# A minibinder against a DSBA-like thioredoxin domain protein

The starting design is an 85-residue minibinder that rests its fourth helix and C-terminal loop against a DSBA-like thioredoxin domain protein from Erythrobacteraceae. All structures and binding changes here are computed predictions, with no laboratory measurement behind them.

Target sequence: MKTFAYAAAAALAFTAAPAMAQDWYAAQVETETGHRVGNPEAEVQLVEFISYTCPHCAHYAHDADAVMQLQYIPTGKVAVEVRPFIRNPVDLAASLLAGCGDADKFFGNHRAILSRQEVWLQKAMDASPAQTARWGSGSLGSRMRAISSDLGFYDIMESRGYSISEADACLSDETAAQSIIGTTQDAADRLGVPGTPSFALNGSLLQGVHTWPAVKASLDKALTPED

Starting design: MALTLEQAKEIVRMFFKKVGRNDEEDLILLAKLANAMSKGDKKEAERLAEIAKKRIGEEALHEFLKFFMFGDPGHNVPLVRYNFN

Structure prediction before any mutation:
Amino acid sequence: MKTFAYAAAAALAFTAAPAMAQDWYAAQVETETGHRVGNPEAEVQLVEFISYTCPHCAHYAHDADAVMQLQYIPTGKVAVEVRPFIRNPVDLAASLLAGCGDADKFFGNHRAILSRQEVWLQKAMDASPAQTARWGSGSLGSRMRAISSDLGFYDIMESRGYSISEADACLSDETAAQSIIGTTQDAADRLGVPGTPSFALNGSLLQGVHTWPAVKASLDKALTPED
Amino acid sequence: MALTLEQAKEIVRMFFKKVGRNDEEDLILLAKLANAMSKGDKKEAERLAEIAKKRIGEEALHEFLKFFMFGDPGHNVPLVRYNFN
């Protein structure tokens, strides 16, 4: 390891480069726990714990998405990380597909899955015994493919530019599945996340905050200088 | 982590309230089924599911299994961690 790289990296702290602020939504990376968009040095770091089968998560995304993208993230003062919180095998399938491809595909995949939730979640709630048996039996890949076929996830992923074989590769990724399961376990056990959607701000779980208006109030408070 | 039997009973009480059931023997049976599923005990879960199927019927058992899997819409609290193995 060459120590000169750390000295150069320290000299590259360009958090005060305002000409770059308009591109902060393009700053999308995969983290160890999920996917983040925005200035990595933003003074407000919001973490969203999201389950794809949670109706309140789809509602939150609908309310928050445009405002966050247009009014908060471009300022460079707010960054957002989405972390999966899975409660069932359908959440796992959706999470594997959301993470499919390069890091800059995640937020588009995430939006495509959540924006169509009403239709595919109803299919899940109406599933036959034969369907739910296939979701619970067999290899990871066979279970995730059965879910994706039954709920129409392949059509969602095709709209995002993925072939069936590309989607299937993501659905069979055991390393990604274990990471998503581990992230959920940490959220529940260490951070005390009680359910979804839940939010952490600068490393602290926001108690009782589960809707966009409450998140917005917390963001605005954090962005207000103390007297 | 796996449910305790008392945690499983509370999940079944939520389900019973939703569907209008109150049979205590059926509550205990479904709680044992939920406990076995949360532990990944496939052999015991299959055994208990067959008993539950005979007692409450296939349709009611399947409605319970979906409730266990997806929870009650509108709640932001996970009911159970599903065993993915």

On the binder's helix, F70 sits among target T53, N88, V90, A124, M125 and W135, while H62 and K66 hydrogen-bond to target T132 and the M125 backbone, respectively. In the binder's loop, R81 forms a salt bridge with target D189, and F84 lies against target I86, N88, P89, L92 and I181. Each variant mutates the parent, the best binder so far.

## M to F at position 69, N to K at position 76

This pair is predicted to diminish binding. In the parent, helix residue M69 touches target N88, P89 and W135, while loop residue N76 only grazes target T196, P197 and H210. The variant cannot be placed reliably, so contacts do not reveal whether the rigid ring or the added charge is responsible.

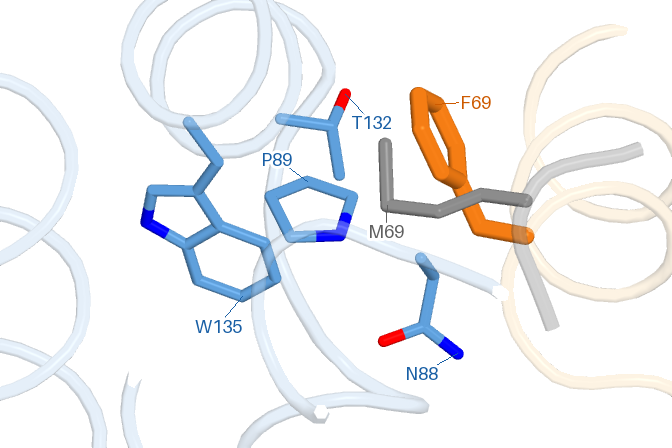
M to F at position 69 near target N88, P89 and W135, with the old side chain gray, the new one orange and target residues blue. In every panel, a dashed line is a polar contact in that particular model; only those that persist from model to model count as bonds in the text.

## P to R at position 78, F to W at position 84

The variant is predicted to bind worse, and its pose is uncertain. The parent's P78 lies against target R87 and G195, and its F84 occupies the patch around target L92 and I181. Losing proline may loosen the loop, or tryptophan may crowd the patch.

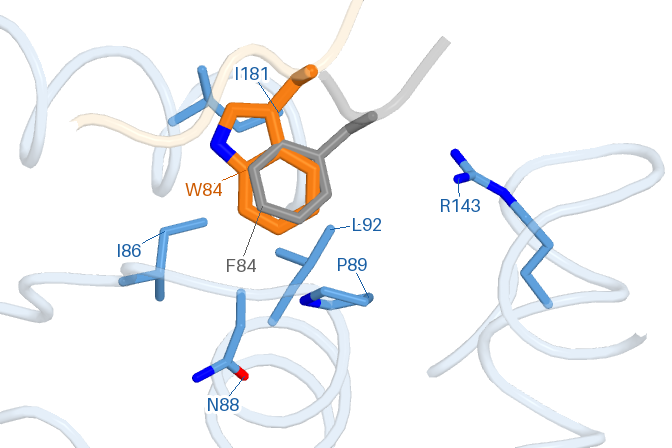
F to W at position 84 beside target I86, P89, L92 and I181.

## F to Y at position 70, P to K at position 78

These mutations are computed to be unfavorable, leaving no dependable pose. Tyrosine would bring a hydroxyl into the largely nonpolar site around target V90, M125 and W135, and lysine would put a positive charge near target R87. Either could be costly.

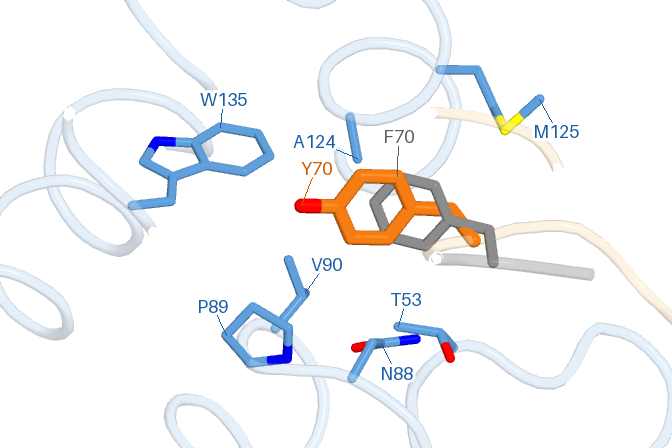
F to Y at position 70 among target N88, V90, M125 and W135.

## F to M at position 84

Predicted binding is about the same, so the parent stays. Methionine keeps the contact with target I181 and the backbone hydrogen bond to target R143, but trades target I86, N88, P89 and L92 for L140 and A177. This surface appears to accept more than one hydrophobic shape.

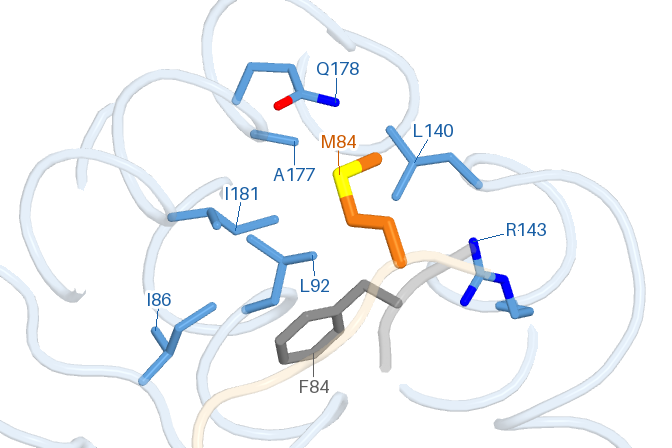
F to M at position 84 with target L92, L140, A177 and I181.

## E to K at position 46, V to Y at position 77, N to Q at position 85

This combination leaves predicted binding essentially unchanged and is not kept. Position 46, on the binder's third helix, has no lasting target contact with either residue. In the loop, Y77 only brushes target P194, where valine packs, and Q85 just reaches target Q178.

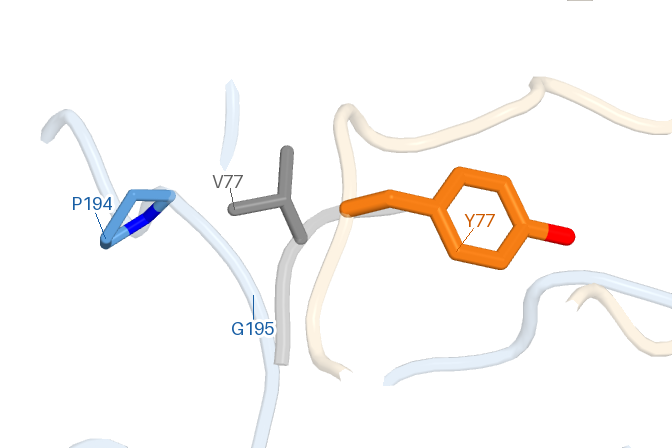
V to Y at position 77 next to target P194 and G195.

## K to R at position 66, F to M at position 70

Together these helix mutations are predicted to diminish binding. Both parent residues touch target M125, and K66 also hydrogen-bonds to its backbone. Methionine may fill the site less well than the ring of F70, but the variant has no trustworthy pose and arginine may share the blame.

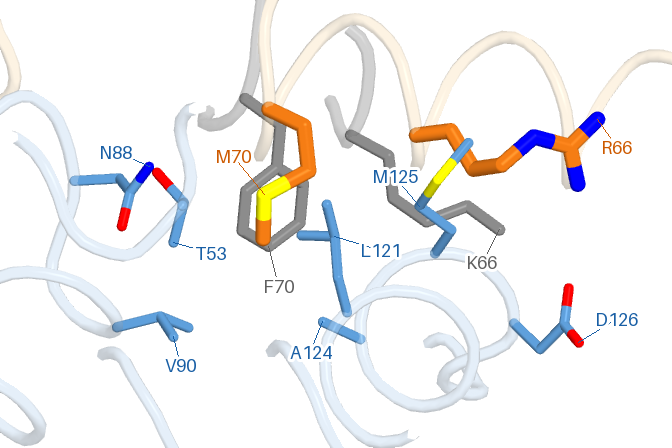
F to M at position 70 and K to R at position 66 near target V90, A124 and M125.

## H to K at position 62, P to L at position 78, Y to V at position 82

This variant is predicted to bind worse. It alters three contact points at once: H62 against target S128, P129 and T132, P78 against target R87 and G195, and Y82 against target N88 and P89. Its placement is too uncertain to show which matters most.

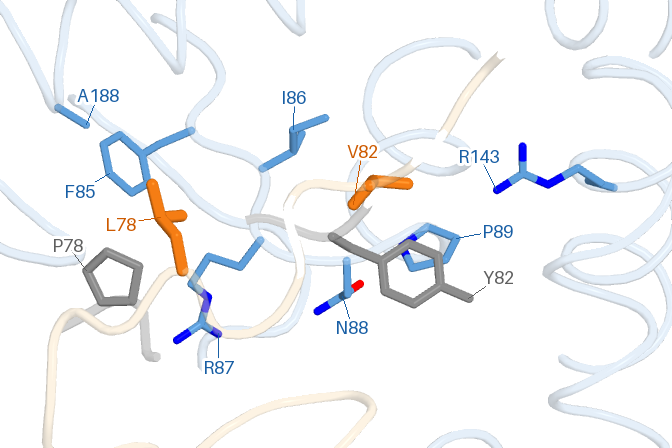
Y to V at position 82 and P to L at position 78 around target R87, N88 and P89.

## M to Q at position 69, F to I at position 84

The pair is predicted to boost binding, and the variant becomes the parent. Q69 keeps the backbone hydrogen bond to target N88 but gives up methionine's packing. I84 touches target L140 and I181, much as methionine does there. Elsewhere, binder K66 gains a hydrogen bond to the target's A127 backbone, and binder D72 engages target P55 and H56. Since the mutated residues themselves pack less, the benefit may come from their neighbors settling differently.

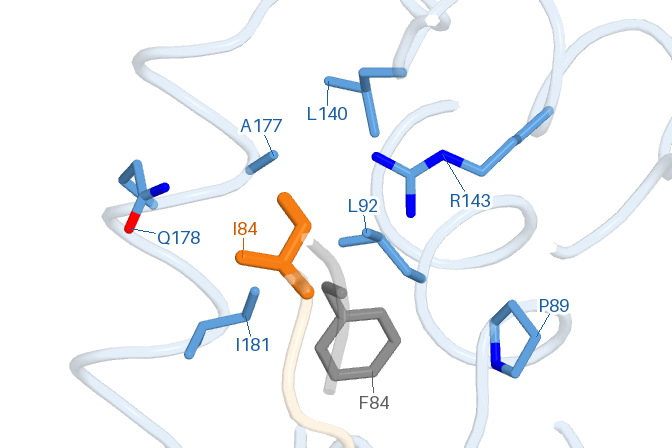
F to I at position 84 beside target L92, L140, R143 and I181.

## V to Y at position 77, N to F at position 83, I to Y at position 84

These loop mutations are computed to be favorable and are all carried forward. F83 lies against target N88 and P89, whereas asparagine has no stable contact. Y84 meets target L92 and I181, leaving L140, and Y77 only skims target R87 and P194. The pose also shifts, pairing the backbones of binder L79 and target R87. The new ring at 83 is a plausible contributor, though it is not tested alone.

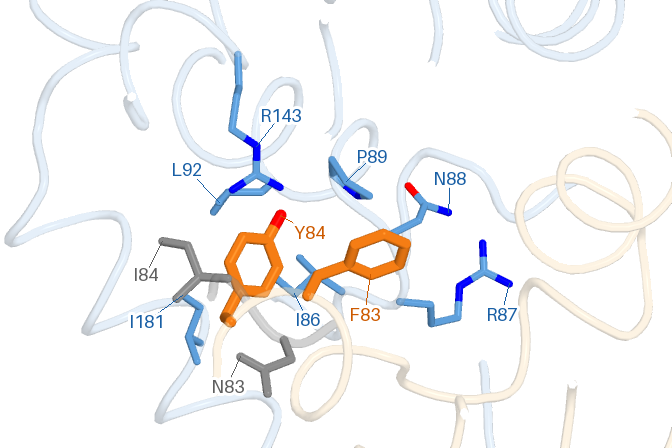
I to Y at position 84 and N to F at position 83 with target N88, P89, L92 and I181.

## L to F at position 79, Y to F at position 84

The variant is predicted to bind better and takes over as parent. F79 exchanges leucine's packing and backbone bond with target R87 for contacts with target F85, I86, T184 and Q185. F84 keeps target L92 and I181 and adds the stretch from I86 to P89. Together, the rings seem to cover this surface more fully.

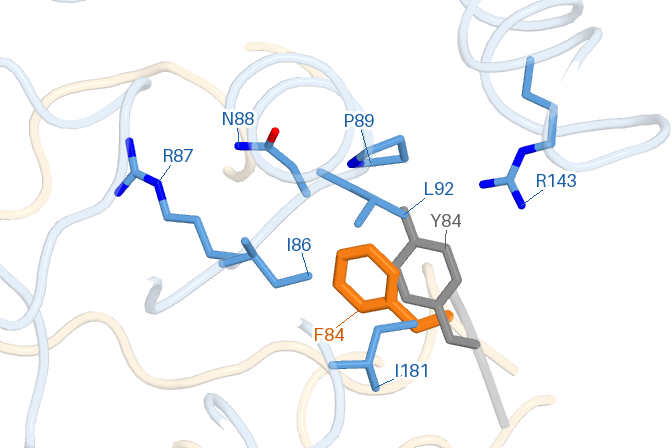
Y to F at position 84 among target I86, N88, P89, L92 and I181.

## Q to F at position 69, H to I at position 75, F to Y at position 79

This set is predicted to diminish binding sharply, with no credible pose remaining. In the parent, the Q69 backbone bonds to target R87 and N88, H75 meets target G195 and H210, and F79 rests by target I86 and T184. Both variants with phenylalanine at 69 fare worse, suggesting a poor fit, but each carries other mutations.

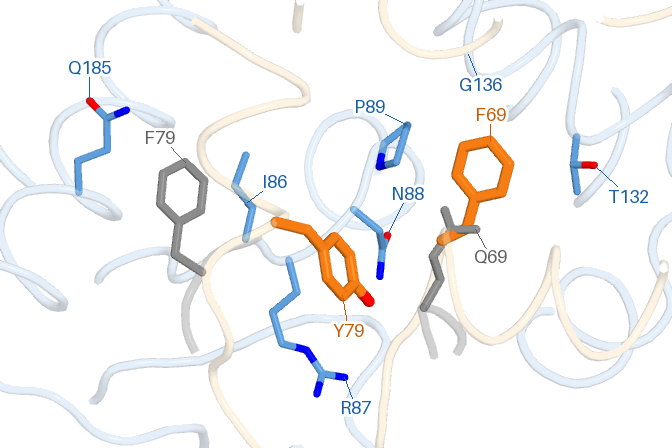
Q to F at position 69 and F to Y at position 79 near target I86, R87, N88 and Q185.

## F to R at position 70

This single mutation is computed to be strongly unfavorable. The parent's F70 nestles among target N88, V90, A124, M125 and W135, and the variant cannot be positioned with confidence. Arginine probably sacrifices that packing while bringing a charge into a mostly hydrophobic pocket.

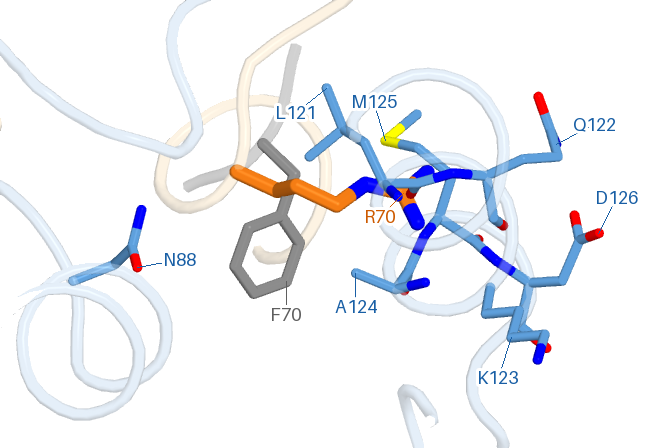
F to R at position 70, laid onto the parent's pose, near target N88, A124 and M125.

## P to D at position 78, V to I at position 80

The variant is predicted to bind far worse. Like proline, D78 touches the target only lightly, while I80 goes from valine's glancing contact with target R87 to packing against target I86, I181, T184 and Q185. Earlier in the loop, binder G71, D72 and H75 lose interactions with target R87, P55 and H210, respectively. Proline's rigidity may be what holds that stretch in place.

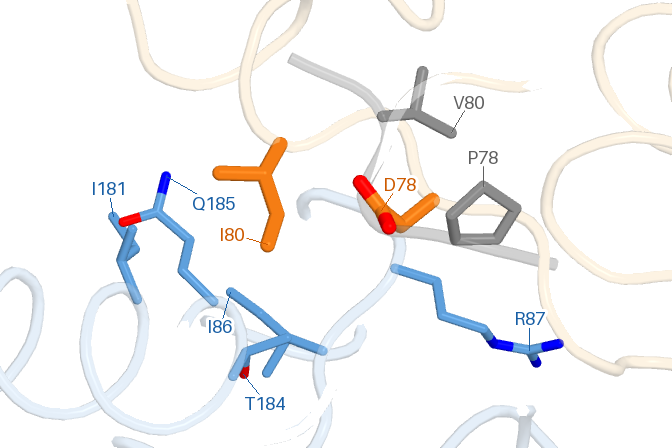
V to I at position 80 and P to D at position 78, with the parent laid onto the new pose, near target I86, R87 and T184.

## V to I at position 80

Alone, this mutation is predicted to boost binding, and it is kept. Where valine grazes target R87, isoleucine packs against it and makes a backbone-to-backbone hydrogen bond. Binder Y77 also replaces D72 against target P55. The preceding variant differs only by aspartate at 78, which points to that mutation as the cause of its large predicted loss.

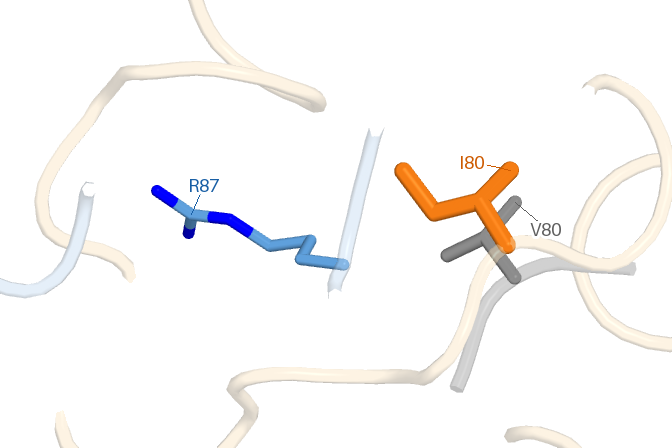
V to I at position 80 beside target R87.

## F to Y at position 83

Adding this hydroxyl is computed to be highly unfavorable. The ring still touches target P89, but its backbone hydrogen bond to target R143 disappears. Binder M1, K66 and Y77 also lose interactions with target A188, T132 and C54, respectively, although some packing is gained elsewhere. These scattered changes only partly explain so large a drop.

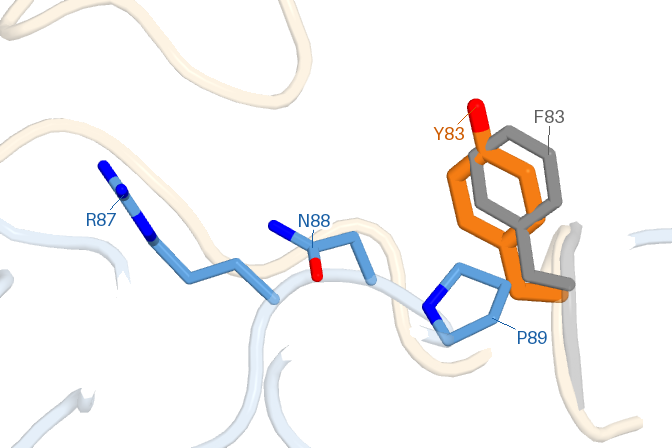
F to Y at position 83 next to target R87, N88 and P89.

## The final design

The best design is the variant made by V to I at position 80 alone: MALTLEQAKEIVRMFFKKVGRNDEEDLILLAKLANAMSKGDKKEAERLAEIAKKRIGEEALHEFLKFFQFGDPGHNYPFIRYFFN

It also carries M to Q at position 69, V to Y at position 77, L to F at position 79 and N to F at position 83, with position 84 back at its original phenylalanine. It is predicted to bind far better than the start, with a confidently modelled interface.

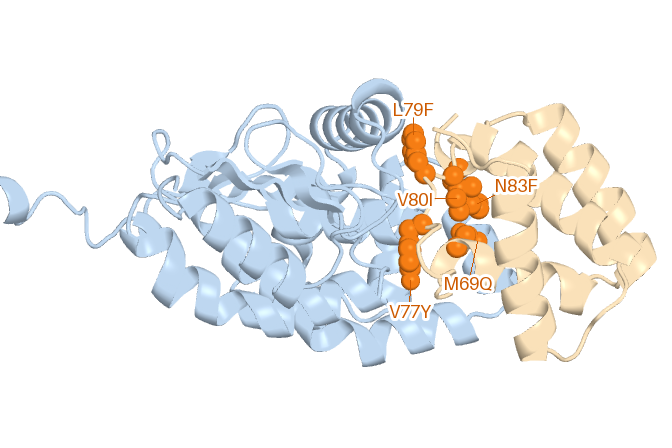
The final complex, with the target pale blue, the binder pale orange and side chains that differ from the start as orange spheres.

## What this target wants from a binder

The predictions favor a helix anchored by phenylalanine at binder position 70, in the pocket around target V90, M125 and W135. Polar binder residues H62, K66 and Q69 support it with hydrogen bonds, Q69 through its backbone.

In the loop, they favor proline at 78, isoleucine at 80 with its backbone paired to target R87, and phenylalanines at 79, 83 and 84 covering target I86, P89, L92, I181 and T184. Position 84 appears fairly tolerant, while Y77 against target C54 to H56 and the R81 salt bridge to target D189 extend the interface.

The clearest things to avoid are arginine at 70, aspartate at 78 and tyrosine at 83. Every variant replacing F70 or P78 is predicted to bind worse, though most carry additional mutations. Phenylalanine at 69 is suspect on the same mixed evidence.